The target was a YlbF family regulator from Campylobacterales, with this sequence: MNTVEMAYECACFKKSEYEAKKAFDNQQDAYNYANVLAELMNEEFCSTHQFVSQKTEDDNFIIGVFDNPNAGSCGTGSSDSSCDSGSCGC

The starting binder was an antibody Fv: VH: EVQLVQSGAEVKKPGESLKISCKGSGYDFDSIWIGWVRQMPGKGLEWMGIINPLNGFIRYSPSFQGQVTISADKSITTAYLQWSSLKASDTAMYYCARYELTLESRNYDLWGQGTLVTVSS VL: DIVMTQTPLSSPVTLGQPASISCRSSQSLLFENGRTYLSWLQQRPGQPPRLLIYEASNRFSGVPDRFSGSGAGTDFTLKISRVEAEDVGVYYCMQYIQPPFTFGGGTKVEIK

The predicted pose of the binder on its target:
Amino acid sequence: MNTVEMAYECACFKKSEYEAKKAFDNQQDAYNYANVLAELMNEEFCSTHQFVSQKTEDDNFIIGVFDNPNAGSCGTGSSDSSCDSGSCGC
Amino acid sequence: EVQLVQSGAEVKKPGESLKISCKGSGYDFDSIWIGWVRQMPGKGLEWMGIINPLNGFIRYSPSFQGQVTISADKSITTAYLQWSSLKASDTAMYYCARYELTLESRNYDLWGQGTLVTVSS
Amino acid sequence: DIVMTQTPLSSPVTLGQPASISCRSSQSLLFENGRTYLSWLQQRPGQPPRLLIYEASNRFSGVPDRFSGSGAGTDFTLKISRVEAEDVGVYYCMQYIQPPFTFGGGTKVEIK
């Protein structure tokens, strides 16, 4: 059994249907899920954060959450109230 | 035991290519990121970038984007820093360091011994 | 980029006396999860850097009790309660809240 767990649940994640911790029967399925989820969150959430999968020494996975300073995350060059809906605070 | 061992010192001429290495041992290489740091003679530390050996994810410092290539070969537990064309200004000490990310913490917990690169005509 | 400013540049200290090093960041290093991503590194003469303090105040394994970190937000301090000969070197603060990760300019601790 191998797990994928969020290192931190940002606002965008909390609004999503994704599970903060999910178990899999084998390491390859957990690995594939972690990578796909990180990519989906990077593509579909606001660009305030960057999500990266990481393996742990016990062969589980975590998804790290980092600030993304170079993102046009909430609409470059505007005072963007849509960011306040939680999209920018992922 | 847990170690990062870097390749030896290099003396090169401008325009030459170079690839230096950082071999990790005594731990699960795929579970720990490797970063590269430059220290120019008599100067402070500069973060160059980081690689996740698991999936090949790389983030460069903007100052080094396009100037160097960071890579890893997890089958031999080794990270690399390379230049396609060295400049005299690349003369520096280069450190690798591992960046541990857990549910509870992040830190740069172990540094390699350094590789001195000297580029002169 | 987050600018890290260290003071003093040089800290000559009598053996057995305390040393205090200040680090200021251009923006908060407090992440949304309540953690502060500030480290202190020691670089002894001719050696690579080593980790002393992570997350502003946590001593890394094997680091003597005489080293302590404090501070929050943008203002941080490394203290050495009783400087020993082996503490000579350059000390760096480093932020790792966001790339590019950045260092302070360093503080040289030396025995006078």

The site lay mainly on the target's strands. The VH loops covered the stretch from Q50 to E57 and reached helical Y31, the first VL loop sat against Y8 and H49, and the third VH loop met F66. Binder residues carry the prefix VH or VL, target residues carry none, and numbering runs sequentially along each chain rather than by an antibody scheme. All structures and outcomes here were predicted by computer, and none was measured in an experiment.

Design 1 applied VH R59→N to the starting binder, replacing a CDR-H2 arginine that hydrogen-bonded to Q50. It came out about level in the prediction, so the start remained the running best. The shorter asparagine only grazed Q50, while contacts elsewhere were both gained and lost. The bond was apparently dispensable, or its loss was offset.

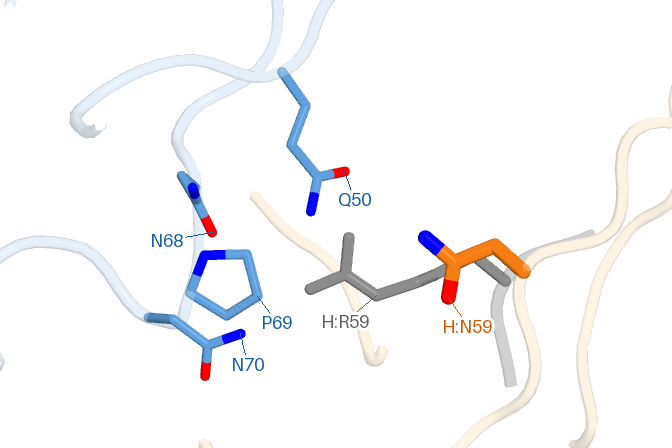
VH R59→N is shown near Q50, N68 and P69, with the old side chain gray, the new one orange and target residues blue. In every panel, a dashed line is a polar contact in that particular model; the discussion ignores those that don't recur across predictions.

Design 2 made VL P99→F in CDR-L3, where the proline had only brushed D67 and P69. It came out ahead in the prediction and became the running best. The phenylalanine packed against F66, and VH N52 and VH N55 gained hydrogen bonds to Q54 and N35, respectively. A large ring probably covered nonpolar surface that proline could not reach.

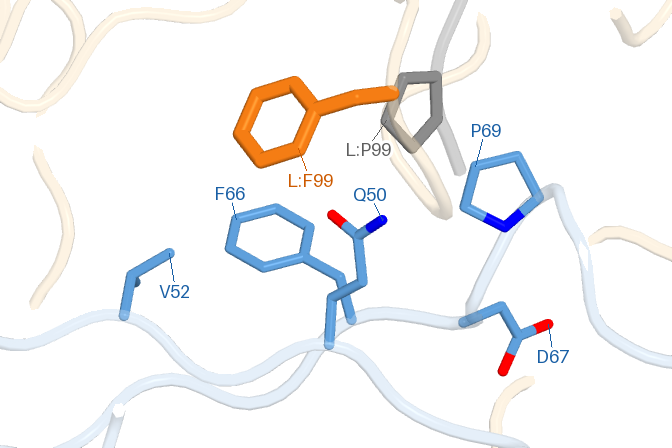
VL P99→F is shown with V52, F66, D67 and P69.

Design 3, VL F99→D + VL F101→I, replaced two rings that both rested on F66. The prediction put it behind the running best. Neither new side chain kept a steady contact with the target. Lost aromatic packing was a likely cause, although the cost could not be divided between the mutations.

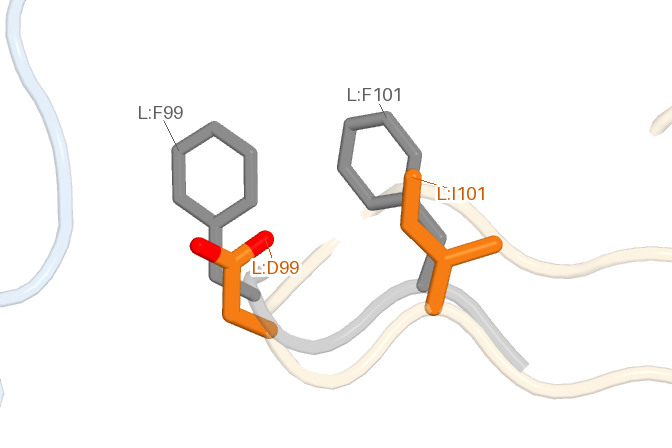
VL F99→D + VL F101→I is shown with the old binder laid onto the new pose.

In design 4, VH N55→S changed a CDR-H2 residue that lay against Y31 and hydrogen-bonded to N35 and S53. This design fell behind in the prediction. Serine made only glancing contact with Y31 and N35. Though also polar, it was probably too short to bridge helix and strand as the amide had.

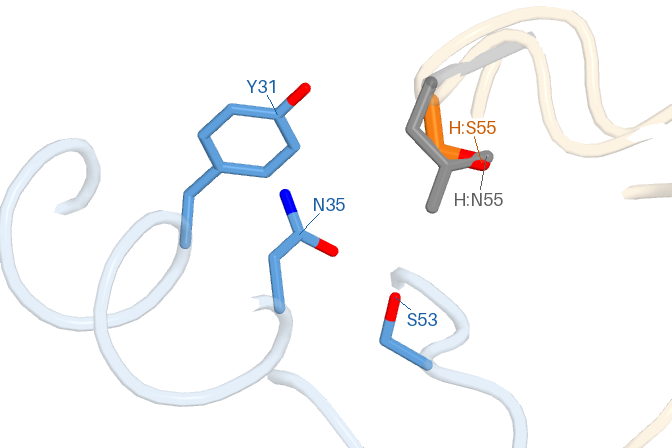
VH N55→S is shown with Y31, N35 and S53.

Design 5 introduced VH D30→T in CDR-H1, where the aspartate lightly touched Q54 and K55. The predicted standing hardly changed, and the mutation was not kept. Threonine hydrogen-bonded to K55, but neighboring VH S31 lost its bonds to K55 and the T56 backbone, suggesting an even trade.

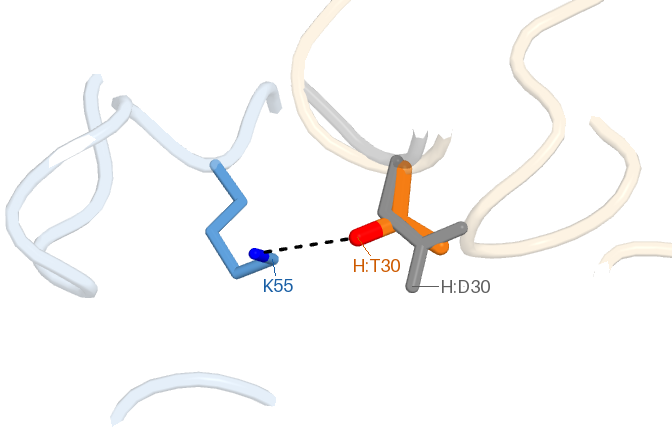
VH D30→T is shown beside K55.

Design 6 carried VL E32→R in CDR-L1. The glutamate had packed against Y8 and hydrogen-bonded to both Y8 and H49. In the prediction, the design came out behind. Arginine still lay on Y8 and reached the backbone of G89, but both original bonds were gone. The site seemed to prefer a hydrogen-bond acceptor, which an arginine side chain cannot supply.

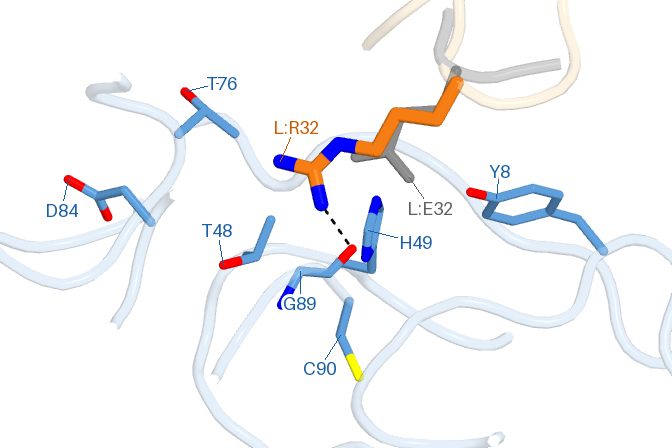
VL E32→R is shown with Y8, H49 and G89.

Design 7 combined VH S31→Y + VH Y99→A. The serine had hydrogen-bonded along Q54, K55 and T56 and rested against T56 and E57, while the CDR-H3 tyrosine had packed against F66. The pair ranked behind in the prediction. VH Y31 lay across K55 to E57 without those bonds, and VH A99 had no lasting target contact. Either loss could have been responsible.

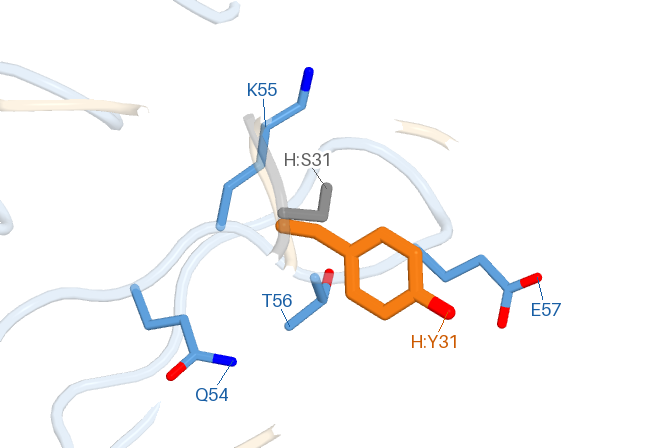
VH S31→Y is shown with Q54, K55, T56 and E57.

Design 8 changed that same hydrogen-bonding serine alone, by VH S31→P. It came out behind the running best in the prediction. Proline merely packed against K55. With no hydroxyl or backbone NH, and with a ring that restricts the backbone, it probably could not sustain the serine's close polar fit.

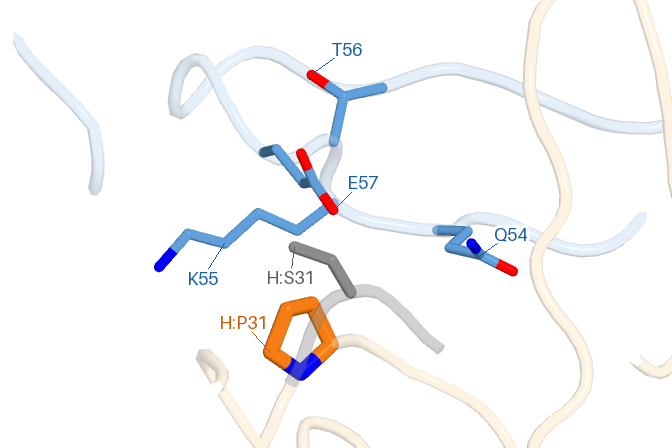
VH S31→P is shown against the stretch from Q54 to E57.

Design 9, VL E32→Y, replaced the glutamate bonded to Y8 and H49. The prediction placed it behind. Tyrosine packed against both residues but hydrogen-bonded to neither. Taken with the arginine result, this suggested that bulk was a poor substitute for a carboxylate here.

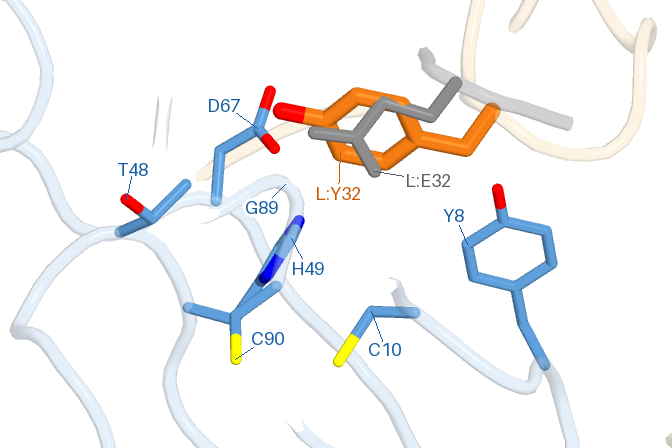
VL E32→Y is shown with Y8, H49 and D67.

In design 10, VH D30→G removed a side chain at the fringe of Q54 and K55. The result was a near tie in the prediction, leaving the running best unchanged. Glycine stayed just as peripheral. As with threonine, VH S31 lost some hydrogen bonds at no clear cost, so neither the aspartate nor every one of those bonds seemed essential.

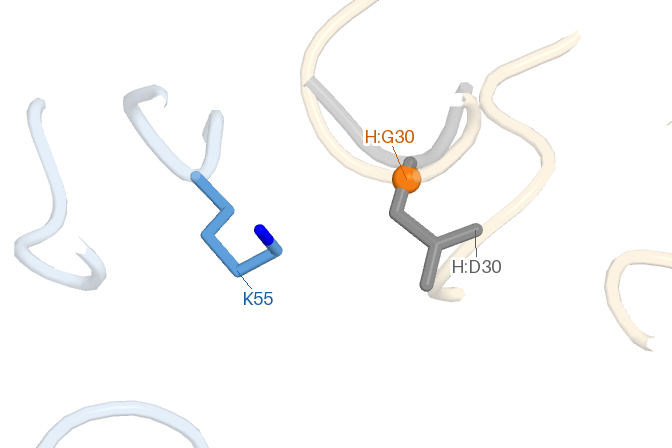
VH D30→G is shown beside K55.

Design 11 made VH Y99→H, altering only the tyrosine that lay on F66. It finished behind in the prediction. Histidine held no steady target contact, and VH L103 came away from E5 and A7. The smaller, more polar ring may have supported CDR-H3 less well, a reading consistent with the alanine in design 7.

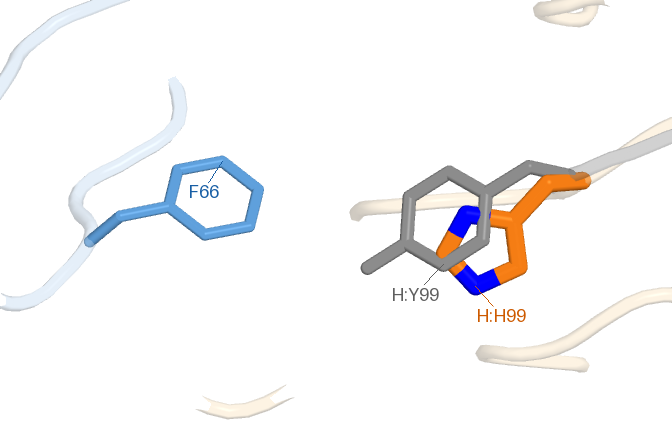
VH Y99→H is shown beside F66.

Design 12 joined VH I32→Q + VL F99→V. The isoleucine had scarcely reached Q54, whereas the phenylalanine had packed against F66. This design came out far behind in the prediction. Glutamine only skimmed Q54 and E57, and valine left F66 for a faint contact with P69. Losing the ring plausibly hurt, as in design 3, but the glutamine may have contributed too.

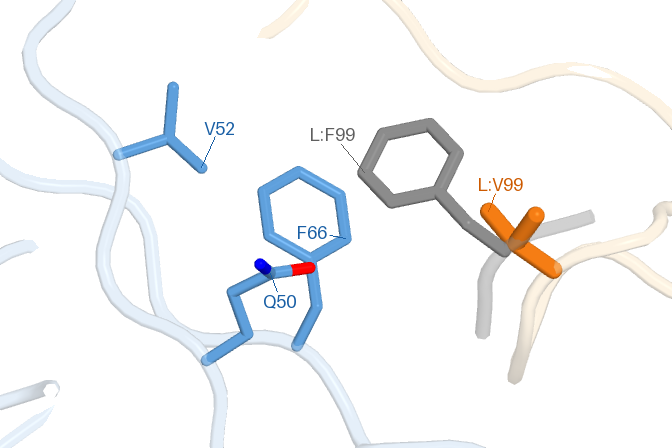
VL F99→V is shown with Q50, V52 and F66.

Design 13 paired VH I32→Y + VL E32→D, changing the isoleucine near Q54 and the glutamate bonded to Y8 and H49. It came out far ahead in the prediction, and both mutations entered the running best. Tyrosine packed against E57 and hydrogen-bonded to it, while aspartate kept the Y8 packing and the H49 bond. The new hold on E57 was a plausible explanation, though neither mutation was tested alone. VH Y99 also lost its contact with F66 as VH L101 gained one, so that particular contact appeared replaceable.

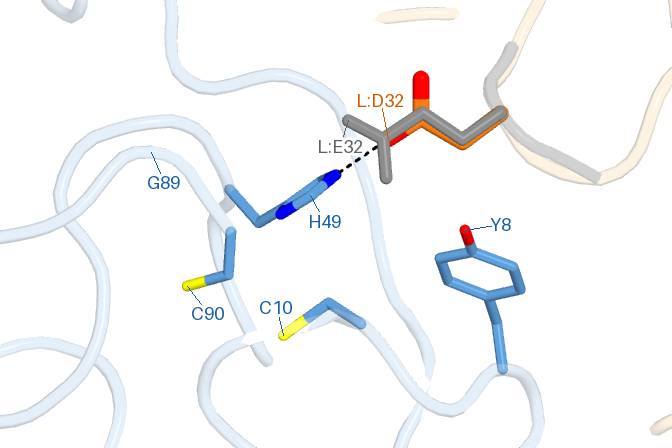
VL E32→D is shown with Y8, C10 and H49.

Design 14 placed VH T102→M in CDR-H3, where threonine had just grazed I62. The prediction left it far behind the new running best. Methionine made only slight contact with A7 and I62, and VH L103 lost its packing against A7. These modest changes did not explain so large a drop.

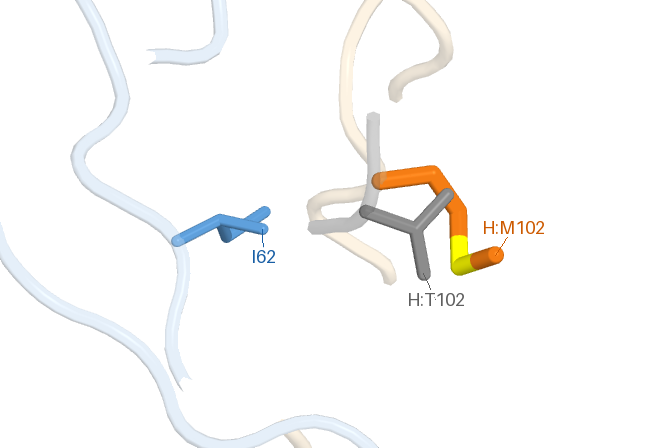
VH T102→M is shown beside I62.

Design 15 replaced the same threonine at the edge of I62, by VH T102→Y. It ran about even in the prediction and was not carried forward. Tyrosine packed against T56 and I62 and bonded to the E57 backbone, but VH L103 lost E5, A7 and I62. The gains at one residue probably canceled the losses at its neighbor.

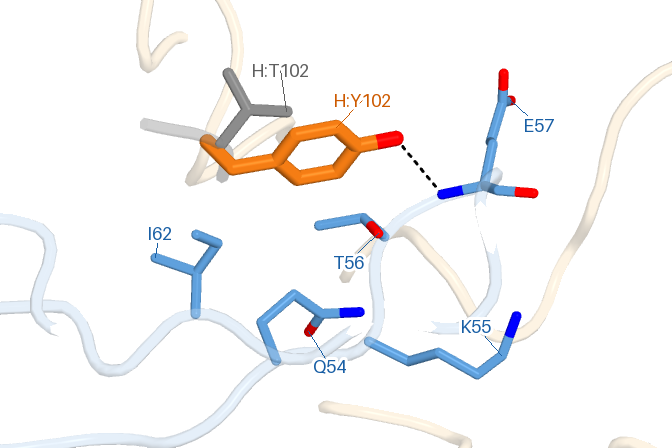
VH T102→Y is shown with T56, E57 and I62.

Design 16 made VL Y96→D in CDR-L3, where the tyrosine had only marginal contact with F66. The design moved ahead in the prediction and became the running best. Aspartate was equally marginal, but VH W33 now packed against F66. Removing a bulky ring may have let nearby residues settle, although the aspartate's own contacts offered no explanation.

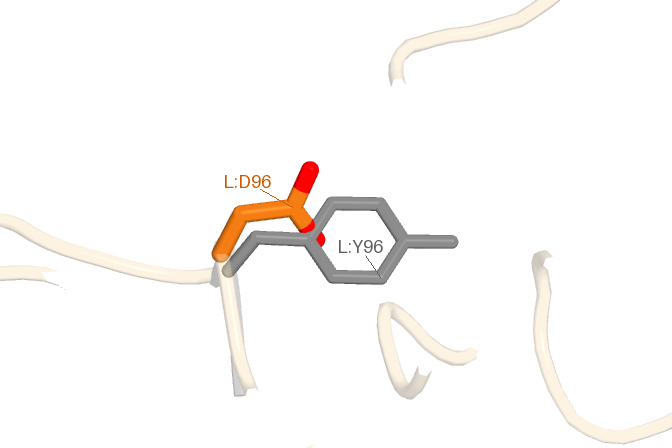
VL Y96→D is shown in close-up.

Design 17 combined VH D30→L + VL D32→E. The VH aspartate had bonded to Q54 through its own backbone, and the VL aspartate had lain against Y8 and bonded to H49. The pair came out roughly level in the prediction and was not kept. All those contacts persisted, as suited a backbone bond and an exchange between acids. This hinted, without isolating it, that VH Y32 had supplied most of the gain in design 13.

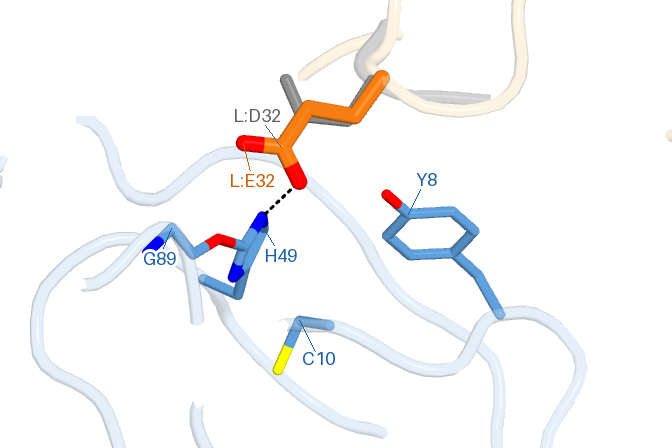
VL D32→E is shown with Y8, C10 and H49.

The overall best was design 16, which carried VH I32→Y + VL E32→D + VL Y96→D + VL P99→F. It came out far ahead of the start in the prediction, and its interface was modelled with confidence.

Its sequence was: VH: EVQLVQSGAEVKKPGESLKISCKGSGYDFDSYWIGWVRQMPGKGLEWMGIINPLNGFIRYSPSFQGQVTISADKSITTAYLQWSSLKASDTAMYYCARYELTLESRNYDLWGQGTLVTVSS VL: DIVMTQTPLSSPVTLGQPASISCRSSQSLLFDNGRTYLSWLQQRPGQPPRLLIYEASNRFSGVPDRFSGSGAGTDFTLKISRVEAEDVGVYYCMQDIQFPFTFGGGTKVEIK

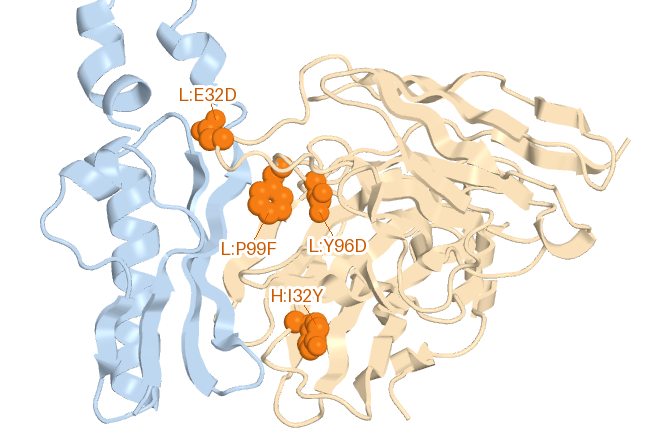
The whole complex is shown with the target pale blue, the binder pale orange and the side chains that differ from the start as orange spheres.

The predictions favored a binder that surrounded F66 with aromatic and other nonpolar side chains. Phenylalanine at VL 99 had the clearest support, and VL F31, VL F101, VH W33 and VH L101 shared that patch. Tyrosine was preferred to histidine at VH 99, yet aspartate beat tyrosine at VL 96, so a ring near F66 did not always help.

Around that patch, the predictions favored well-matched polar groups: serine at VH 31 along Q54 to T56, asparagine at VH 55 between N35 and S53, an acid of either length at VL 32 facing Y8 and H49, and probably tyrosine at VH 32 against E57. VH 30 and VH 59 tolerated the changes tried. The changes to avoid, for predicted binding, were stripping the rings from VL 99 and VL 101, shortening VH 55, and placing proline at VH 31, arginine or tyrosine at VL 32, or methionine at VH 102.